The target was the UPF0102 protein AB57_1130 from Acinetobacter baumannii.

Target sequence: MLVAQQLGQWAEQTALKLLKEQNYEWVASNYHSRRGEVDLIVKRGNELIFVEVKARGQGNYGQACEMVTLSKQKKIIKTAMRFLQRYPSYQDFYCRFDVICFDFPQKIAKTVQQDFSKFHYDLQWIENAFTLD

Starting nanobody (VHH), numbered sequentially rather than by an antibody scheme: QVQLVESGGGLVQAGGSLRLSCAASGATSGISYMTWFRQAPGKEREFVAAVGWRSDSETYLPSVKGRFTISRDNAKNTVYLQMSSLKPEDTAVYYCGGLYRSPDLPGFFKAYWGQGTQVTVSS

Modelled complex:
């Protein structure tokens, strides 16, 4: 899965760049809890955003920006709570869950080195992508 | 603006039972998700159980599933953790946590934590 790993890394780096262009500051990448992970955590003012990053090429199932599954939502929530518990300086921040996704309509070859920024892709940034209930 | 107060901890023999309570006070109308975490001496905090405030969603740490039950009383703004078949490895400080929808900033939430209650299981 070398291409899928490369695409995921590119997507996270590109998502962070987009967030920084909107004046968000990086807080953490790939933050893990026992049974979950959050791809990016960023802040702006008193806002703290937990971001799931998705990227899909042609030949993958489903839409890139499909709703995060209920199971994944629960894992993200648990990881976010552990983060807030461990870093009390963020206790007064307003928190939100976002999804940033990249949809590549063309087939992506399984070669080792690709510059995904040169491909056409659709970008969606879905603020408040899922609620806590 | 929200305070969480745990109670019901104590010393219990292995195989015994305890019921922890977590009462929420203050601006509680936005309760969305309530959890229990625990921290044993020398260990990192770990998730134990969670319940959605308006859903049937309950989640458990695998090692406590079948022994622990999370429940809620929405009228009292209280979540419970019924612990049974307790083992010495369940010894920890148990922390209640909650995610609350912000009335000031739609789409956002805040997290609140209690101070913890000690549970000690003797062999």
């Amino acid at each position: 899965m070398l291409v899928a790993q490369q695409l995921g890394q590119w997507a996270e780096q590109t998502a962070l760049k987009l967030l920084k262009e909107q004046n968000y500051e990086w807080v953490a990448s790939n933050y893990h809890s026992r049974r979950g992970e959050v791809d990016l955590i960023v802040k702006r003012g008193n806002e703290l955003i937990f971001v799931e990053v998705k990227a899909r090429g042609q030949g993958n199932y489903g839409q890139a920006c499909e709703m995060v599954t209920l199971s994944k939502q629960k894992k993200i929530i648990k990881t976010a709570m552990r983060f807030l518990q461990r870093y009390p300086s963020y206790q007064d921040f307003y928190c939100r869950f976002d999804v940033i996704c990249f949809d590549f309509p063309q087939k992506i070859a399984k070669t080792v080195q690709q510059d995904f920024s040169k491909f056409h892709y659709d970008l969606q940034w879905i603020e408040n992508a899922f609620t806590l209930d | 603006q929200v305070q969480l107060v745990e109670s019901g901890g104590g010393l219990v023999q292995a195989g015994g039972s305890l019921r922890l309570s977590c009462a929420a006070s203050g601006a509680t109308s936005g309760i969305s998700y309530m959890t229990w975490f625990r921290q044993a001496p020398g260990k990192e905090r770990e998730f134990v159980a969670a319940v959605g405030w308006r859903s049937d969603s309950e989640t458990y740490l695998p090692s406590v599933k079948g022994r622990f039950t999370i429940s809620r009383d929405n009228a009292k703004n209280t979540v419970y953790l019924q612990m049974s078949s307790l083992k010495p490895e369940d010894t920890a400080v148990y922390y209640c946590g909650g995610l609350y929808r912000s009335p000031d900033l739609p789409g956002f939430f805040k997290a609140y934590w209690g101070q913890g209650t000690q549970v000690t299981v003797s062999s």

All structures and outcomes described here were computed predictions, and none was measured in an experiment.

The first mutant replaced G with M at position 107, in the binder's CDR3, where the glycine only grazed target C95, R96 and N128. In the presence of this replacement, predicted binding appeared unaffected. The methionine lay against target R96, E127 and N128, so there seemed to be room for a side chain, though a greasy one may have had little to gain among polar neighbours. The starting design was retained.

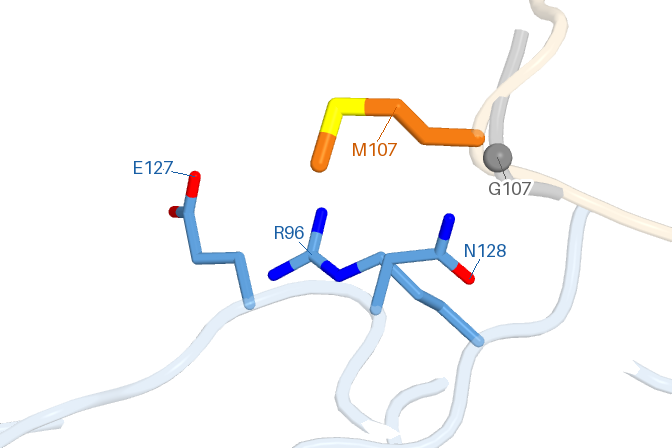
G to M at position 107, with the old side chain in gray, the new one in orange and target R96, E127 and N128 in blue. Dashes in these pictures mark polar contacts in a single prediction; the discussion ignores those that don't recur across predictions.

Three CDR3 replacements came together: L to I at position 99, S to T at 102 and F to L at 109. Binder L99 had touched target M81 and L132, binder S102 target Y94, and binder F109 target C95, F97 and L132. Placed in the best design so far, the set left predicted binding about where it was and was not kept. Positions 99 and 102 held their partners. Binder L109 packed only against target F97 but preserved a backbone hydrogen bond to target C95, which may have helped it tolerate the smaller side chain.

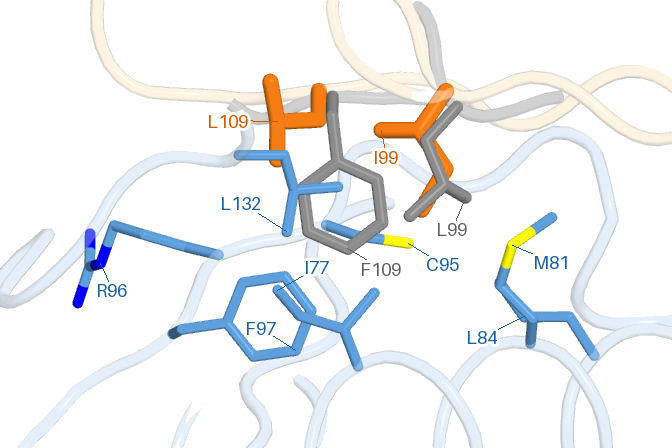
F to L at position 109 and L to I at 99, with target M81, C95, F97 and L132.

S to G at position 102 removed the small CDR3 side chain resting on target Y94. The modelled interface after this replacement was plausibly less stable. The glycine made no lasting contact, and the salt bridge from binder R54 to target D133 disappeared. Lost packing and a more flexible loop could both have contributed.

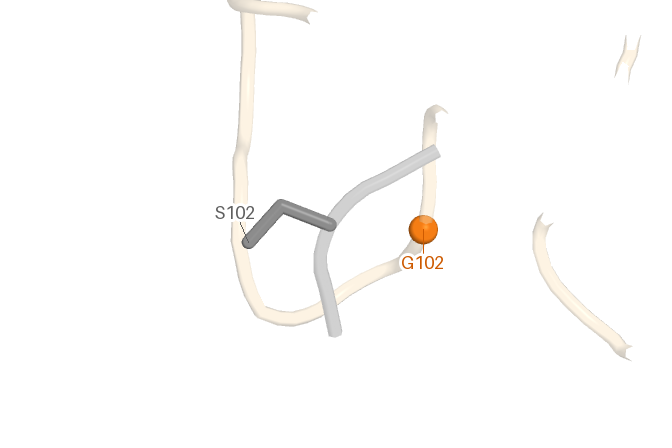
S to G at position 102, with the old binder laid onto the new pose and no target residue near enough to draw.

K to L at position 110 altered a CDR3 lysine that hydrogen-bonded to the backbone of target D92 and lay along target F93 and Y94. This mutant was predicted to bind far worse. It could not be placed reliably on the target, so its contacts were unknown. Lysine offers both a hydrocarbon stem and a hydrogen-bonding tip, and the lack of that tip in leucine was a plausible cause.

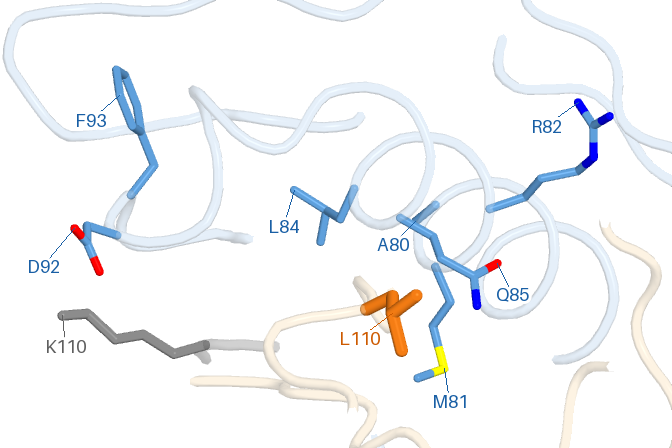
K to L at position 110, laid onto the earlier design's pose, with target residues including L84, D92 and F93.

Y to A at position 100 shortened a CDR3 residue that had no consistent contact with the target. The mutant's predicted engagement likely intensified, and it became the best design so far. The alanine only brushed target L132. Elsewhere, binder S32 gained a hydrogen bond to target D133 and binder D104 settled against target Y94, while some framework and CDR2 contacts lapsed. Removing an unused ring may have let the loops seat better.

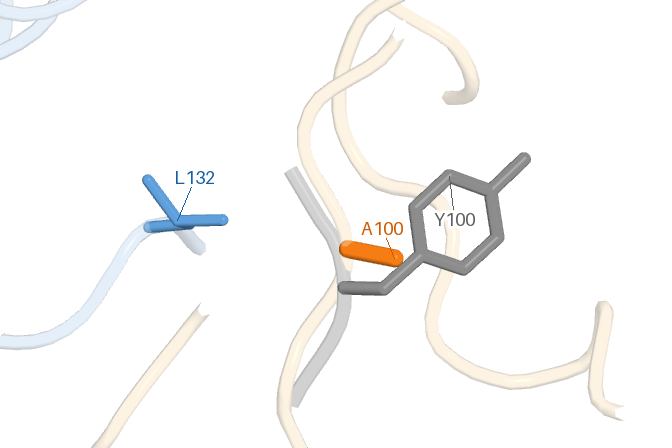
Y to A at position 100, beside target L132.

The next mutant combined S to G at position 102, L to V at 105 and F to L at 109. Binder S102 and L105 had both leaned on target Y94, while the ring at 109 sat among target F50, L84, C95, R96, F97 and L132. With these replacements, predicted binding appeared diminished. The pose moved, and binder V105 still reached target Y94 but binder G102 did not. Binder L109 kept its backbone bond and packed only on target T131. The glycine was a reasonable suspect, having hurt on its own, though the others could not be cleared.

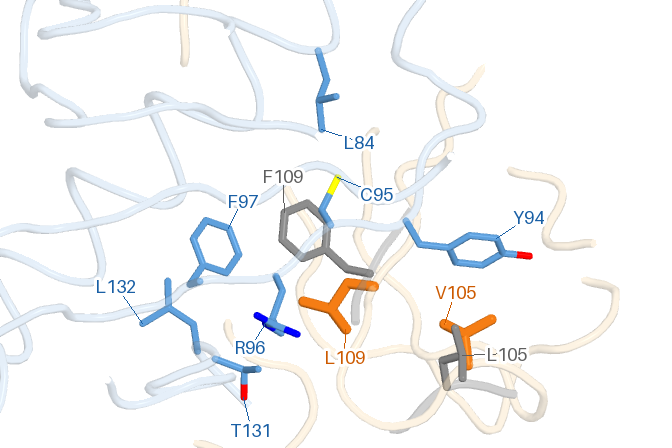
F to L at position 109 and L to V at 105, with target Y94, C95, F97 and T131.

D to E at position 104 lengthened a CDR3 acid that touched and hydrogen-bonded to target Y94. Placed in the best design so far, it shifted predicted binding unfavorably. Glutamate kept both interactions, and binder W113 lost its contact with target L84. The local contacts did not explain the result, although fitting a longer chain to the same partner might have strained the loop.

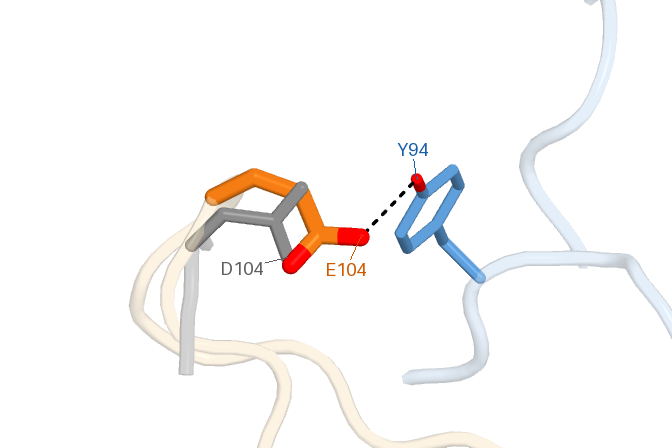
D to E at position 104, beside target Y94.

Y to R at position 33, in CDR1, exchanged a ring that lay on I77 and M81 of a target helix. The modelled interface was plausibly less stable afterward. The arginine gave up that packing and sat near the positive charge of target K78, and binder S32 lost its hydrogen bond to target D133. Repulsion and the loss of hydrophobic contact were the likely costs.

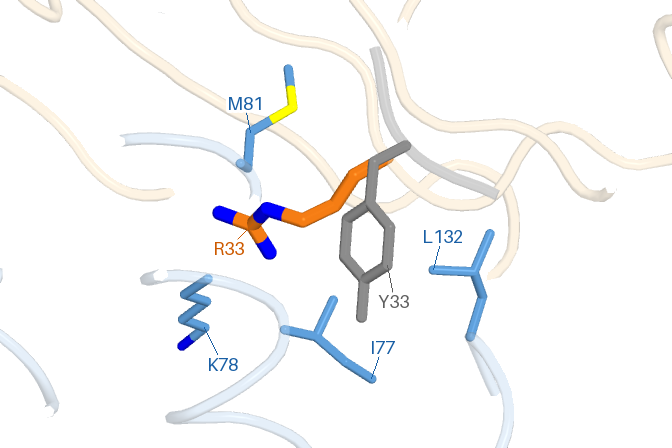
Y to R at position 33, with target I77, K78, M81 and L132.

S to L at position 32, R to H at 101 and S to V at 102 were tried together. In CDR1, binder S32 had touched target L132 and hydrogen-bonded to target D133. In CDR3, binder R101 had formed a salt bridge with the same aspartate, and binder S102 had touched target Y94. The prediction for this mutant was much weaker binding. The leucine and valine maintained the packing, but the histidine had no stable partner, and binder D104 let go of target Y94. Losing both polar links to target D133 may have mattered, though no replacement was isolated.

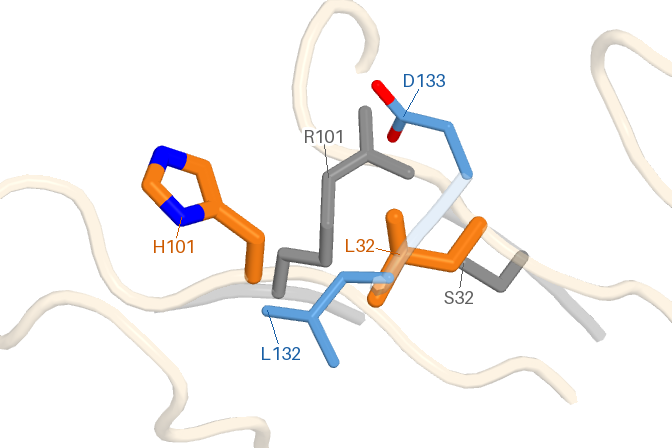
S to L at position 32 and R to H at 101, with target L132 and D133.

A to M at position 50 enlarged a CDR2 residue that scarcely reached target M81. The mutant's predicted engagement likely remained steady, and the alanine stayed. Methionine extended to target K74 and K78, but binder W113 lost target L84 and Q91, and binder E44 switched its salt bridge from target R86 to R82. The gains and losses seemed to cancel.

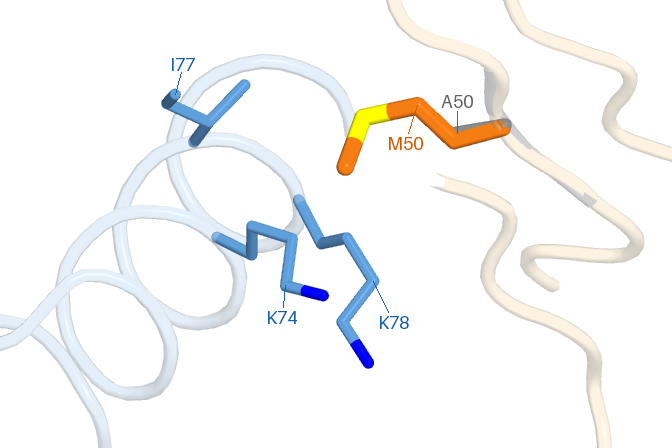
A to M at position 50, with the old binder laid onto the new pose, near target K74, I77 and K78.

Another mutant carried S to G at position 32, R to Y at 101 and A to V at 111. Binder S32 and R101 had made the polar links to target D133, and binder A111, in CDR3, had touched target L84. In their presence, predicted binding appeared enhanced, and all three replacements were carried forward. In a shifted pose, binder Y101 lay on target L132 and hydrogen-bonded to its backbone. Binder V111 covered target M81 and L84 and bonded through its backbone to target Q91, while binder G32 hardly met the target. The salt bridge from position 101 was thus dispensable here, perhaps because new packing compensated, but the credit belonged to the set.

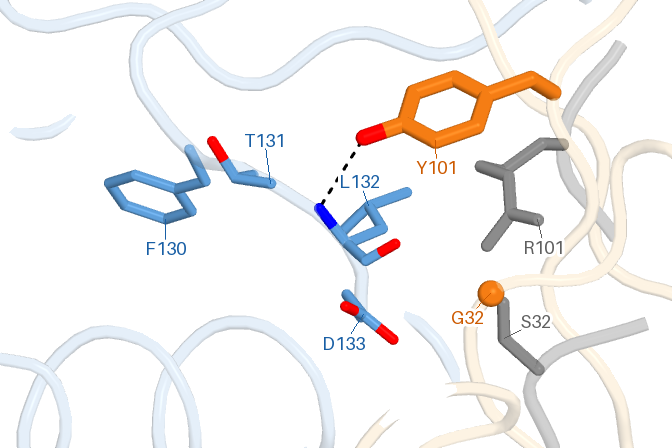
R to Y at position 101 and S to G at 32, with target F130, T131, L132 and D133.

F to W at position 108 enlarged a CDR3 ring lying across target strand residues E47, I49, Y94, C95 and R96. Introduced into the best design so far, it left predicted binding essentially unchanged and was not adopted. Tryptophan touched the same residues, suggesting that phenylalanine already covered the useful surface.

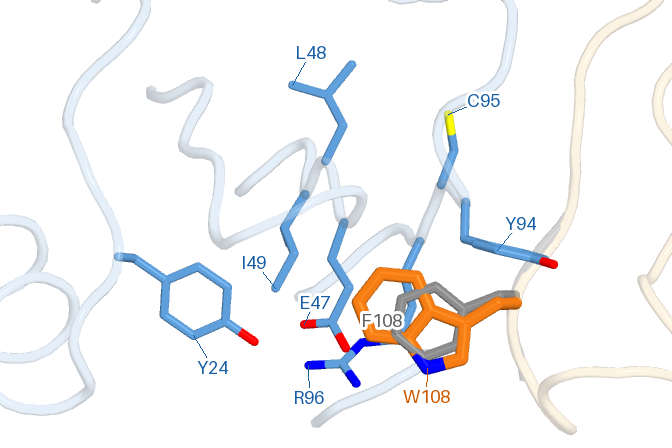
F to W at position 108, with target E47, I49, Y94, C95 and R96.

G to D at position 98 added a side chain where CDR3 made only glancing contact with target M81. The resulting interface was predicted to be far less stable. The aspartate found no steady partner, the binder shifted, and binder F37 came off target M81. An unpaired charge near a hydrophobic patch, or simple crowding at the base of the loop, could have been responsible.

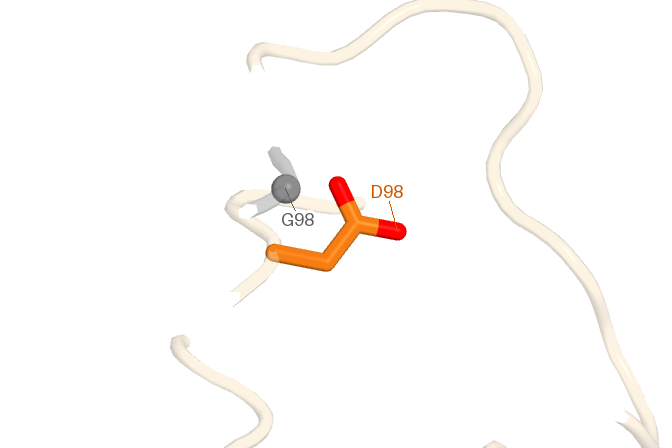
G to D at position 98, with no target residue close enough to be shown.

F to K at position 108 put a flexible, charged chain in place of the ring spanning target E47, I49, Y94, C95 and R96. This mutant was expected to bind the target worse. The lysine formed a salt bridge with target E47 and still touched target Y94, but lost the remaining packing and approached the like charge of target R96. Together with the tryptophan result, this suggested that broad aromatic coverage was worth more here than an ion pair.

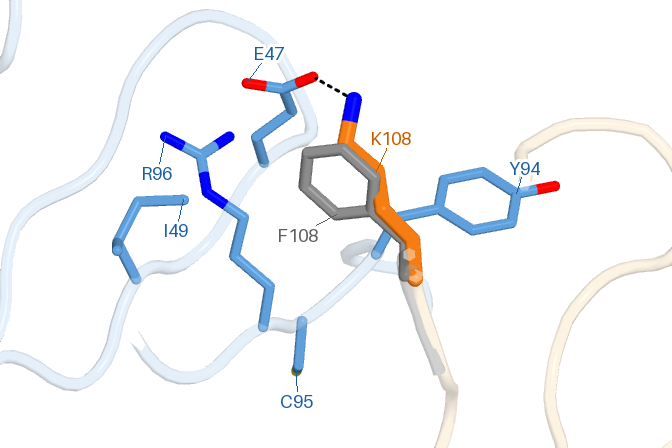
F to K at position 108, with target E47, I49, Y94, C95 and R96.

Y to H at position 33, T to V at 59 and F to W at 109 changed all three CDRs. Binder Y33 by then lay on target L132 and D133, binder T59 skimmed target K74 and K78, and binder F109 touched target C95, R96, F97 and L132. The mutant's predicted engagement likely held steady, and it was set aside. The histidine touched target I77 and L132, and the valine met target K74. The tryptophan reached target F50 and L84 while keeping the backbone bond to target C95. Other rings seemed acceptable at 33 and 109, although opposing effects could have been hidden.

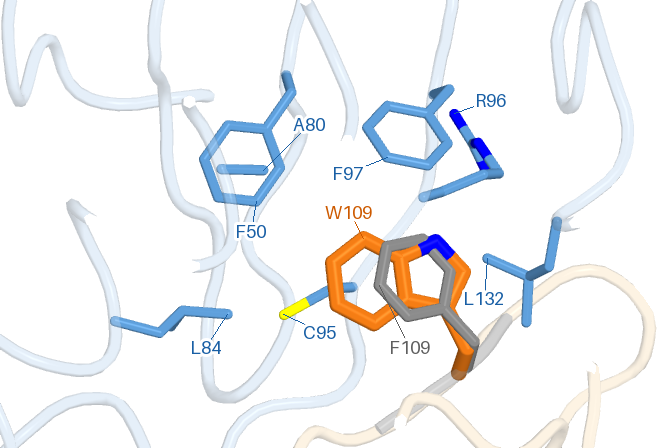
F to W at position 109, with target F50, L84, C95, F97 and L132.

G to F at position 52 placed a ring in CDR2, where the glycine had only just reached target D133. With this replacement, predicted binding appeared enhanced, and the mutant became the best design so far. The phenylalanine packed against target K74, I77, K78 and D133, while binder Y33 moved from target L132 and D133 onto target K78 and M81. The ring probably filled vacant space beside the helix, where isoleucine and the lysine stems offered a nonpolar surface.

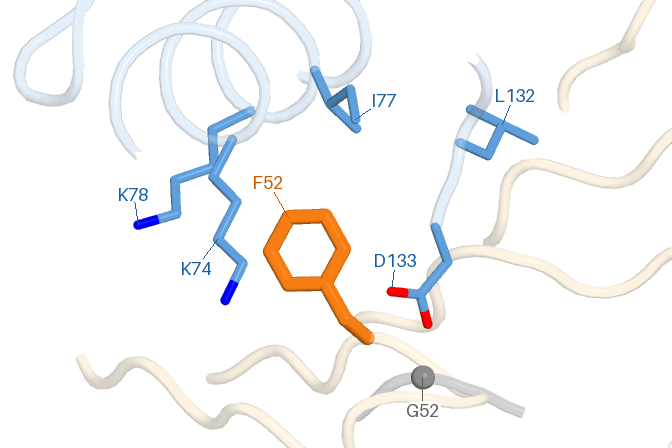
G to F at position 52, with target K74, I77, K78, L132 and D133.

A to V at position 100 added bulk to the CDR3 alanine that brushed target L132. In the best design so far, it moved predicted binding in an unfavorable direction. The valine made no persistent contact, binder Y33 lost target K78, and binder F37 lost target M81 and Q85. Since alanine had outperformed both tyrosine and valine, this position probably needed to stay small for its neighbours to seat well.

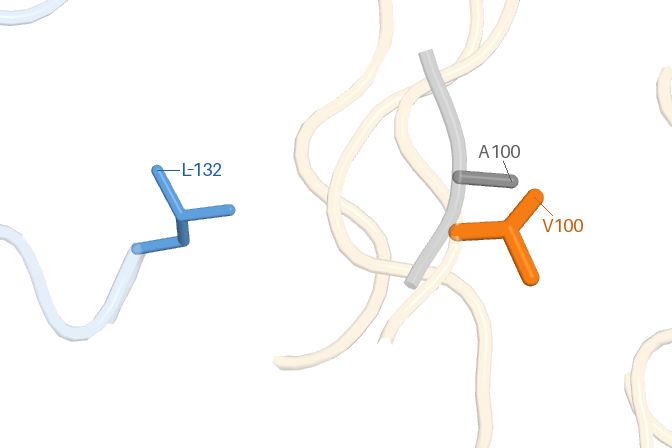
A to V at position 100, beside target L132.

S to D at position 57 changed a CDR2 serine that hydrogen-bonded to target K74. The modelled interface was plausibly as stable as before, and the serine was retained. The aspartate made a salt bridge with that lysine, but binder F52, W53 and R54 lost contacts with target D133. Those losses may have offset the new charge pair.

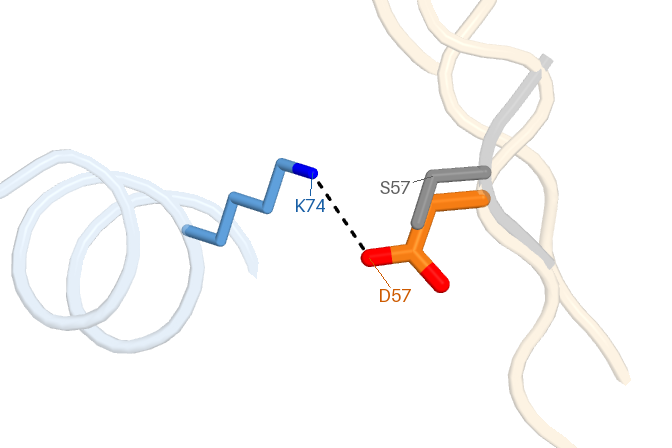
S to D at position 57, beside target K74.

The best design overall carried S to G at position 32, G to F at 52, Y to A at 100, R to Y at 101 and A to V at 111. It was predicted to bind far better than the starting nanobody, and its interface was modelled with confidence.

Final sequence: QVQLVESGGGLVQAGGSLRLSCAASGATSGIGYMTWFRQAPGKEREFVAAVFWRSDSETYLPSVKGRFTISRDNAKNTVYLQMSSLKPEDTAVYYCGGLAYSPDLPGFFKVYWGQGTQVTVSS

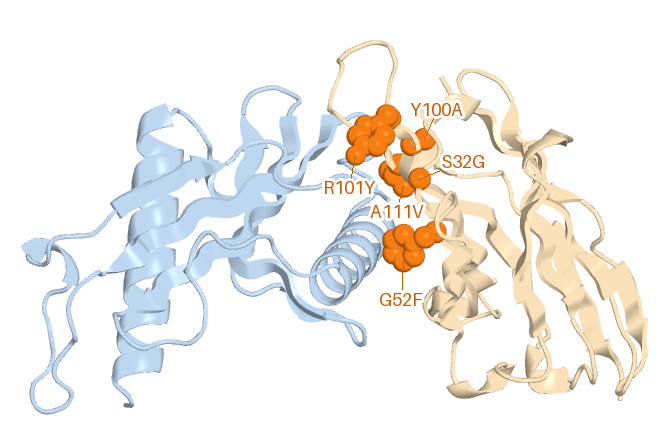
The whole final complex, with the target in pale blue, the binder in pale orange and the side chains that differ from the start as orange spheres.

Taken together, the predictions favored a binder whose CDR3 lay along the target's strands, with aromatic rings at 108 and 109 and a backbone hydrogen bond from 109 to target C95. Tryptophan brought no evident gain at either position, and leucine at 109 was tolerated in one combination. Around target Y94, the favored arrangement was lysine at 110, aspartate at 104 and a small side chain such as serine at 102.

On the target helix bearing I77, M81 and L84, the predictions favored nonpolar cover from phenylalanine at 52 and a ring at 33, supported by binder framework residues F37 and W113. Valine at 111 on that helix, tyrosine at 101 against target L132 and glycine at 32 were favored as a group. Positions 98 and 100 did best as glycine and alanine, despite hardly touching the target.

The predictions disfavored positive charges beside target K78 or R96, an acid at 98, bulk at 100, glycine at 102, glutamate at 104 and leucine at 110. New salt bridges brought no predicted benefit when existing packing or hydrogen bonds were lost along the way.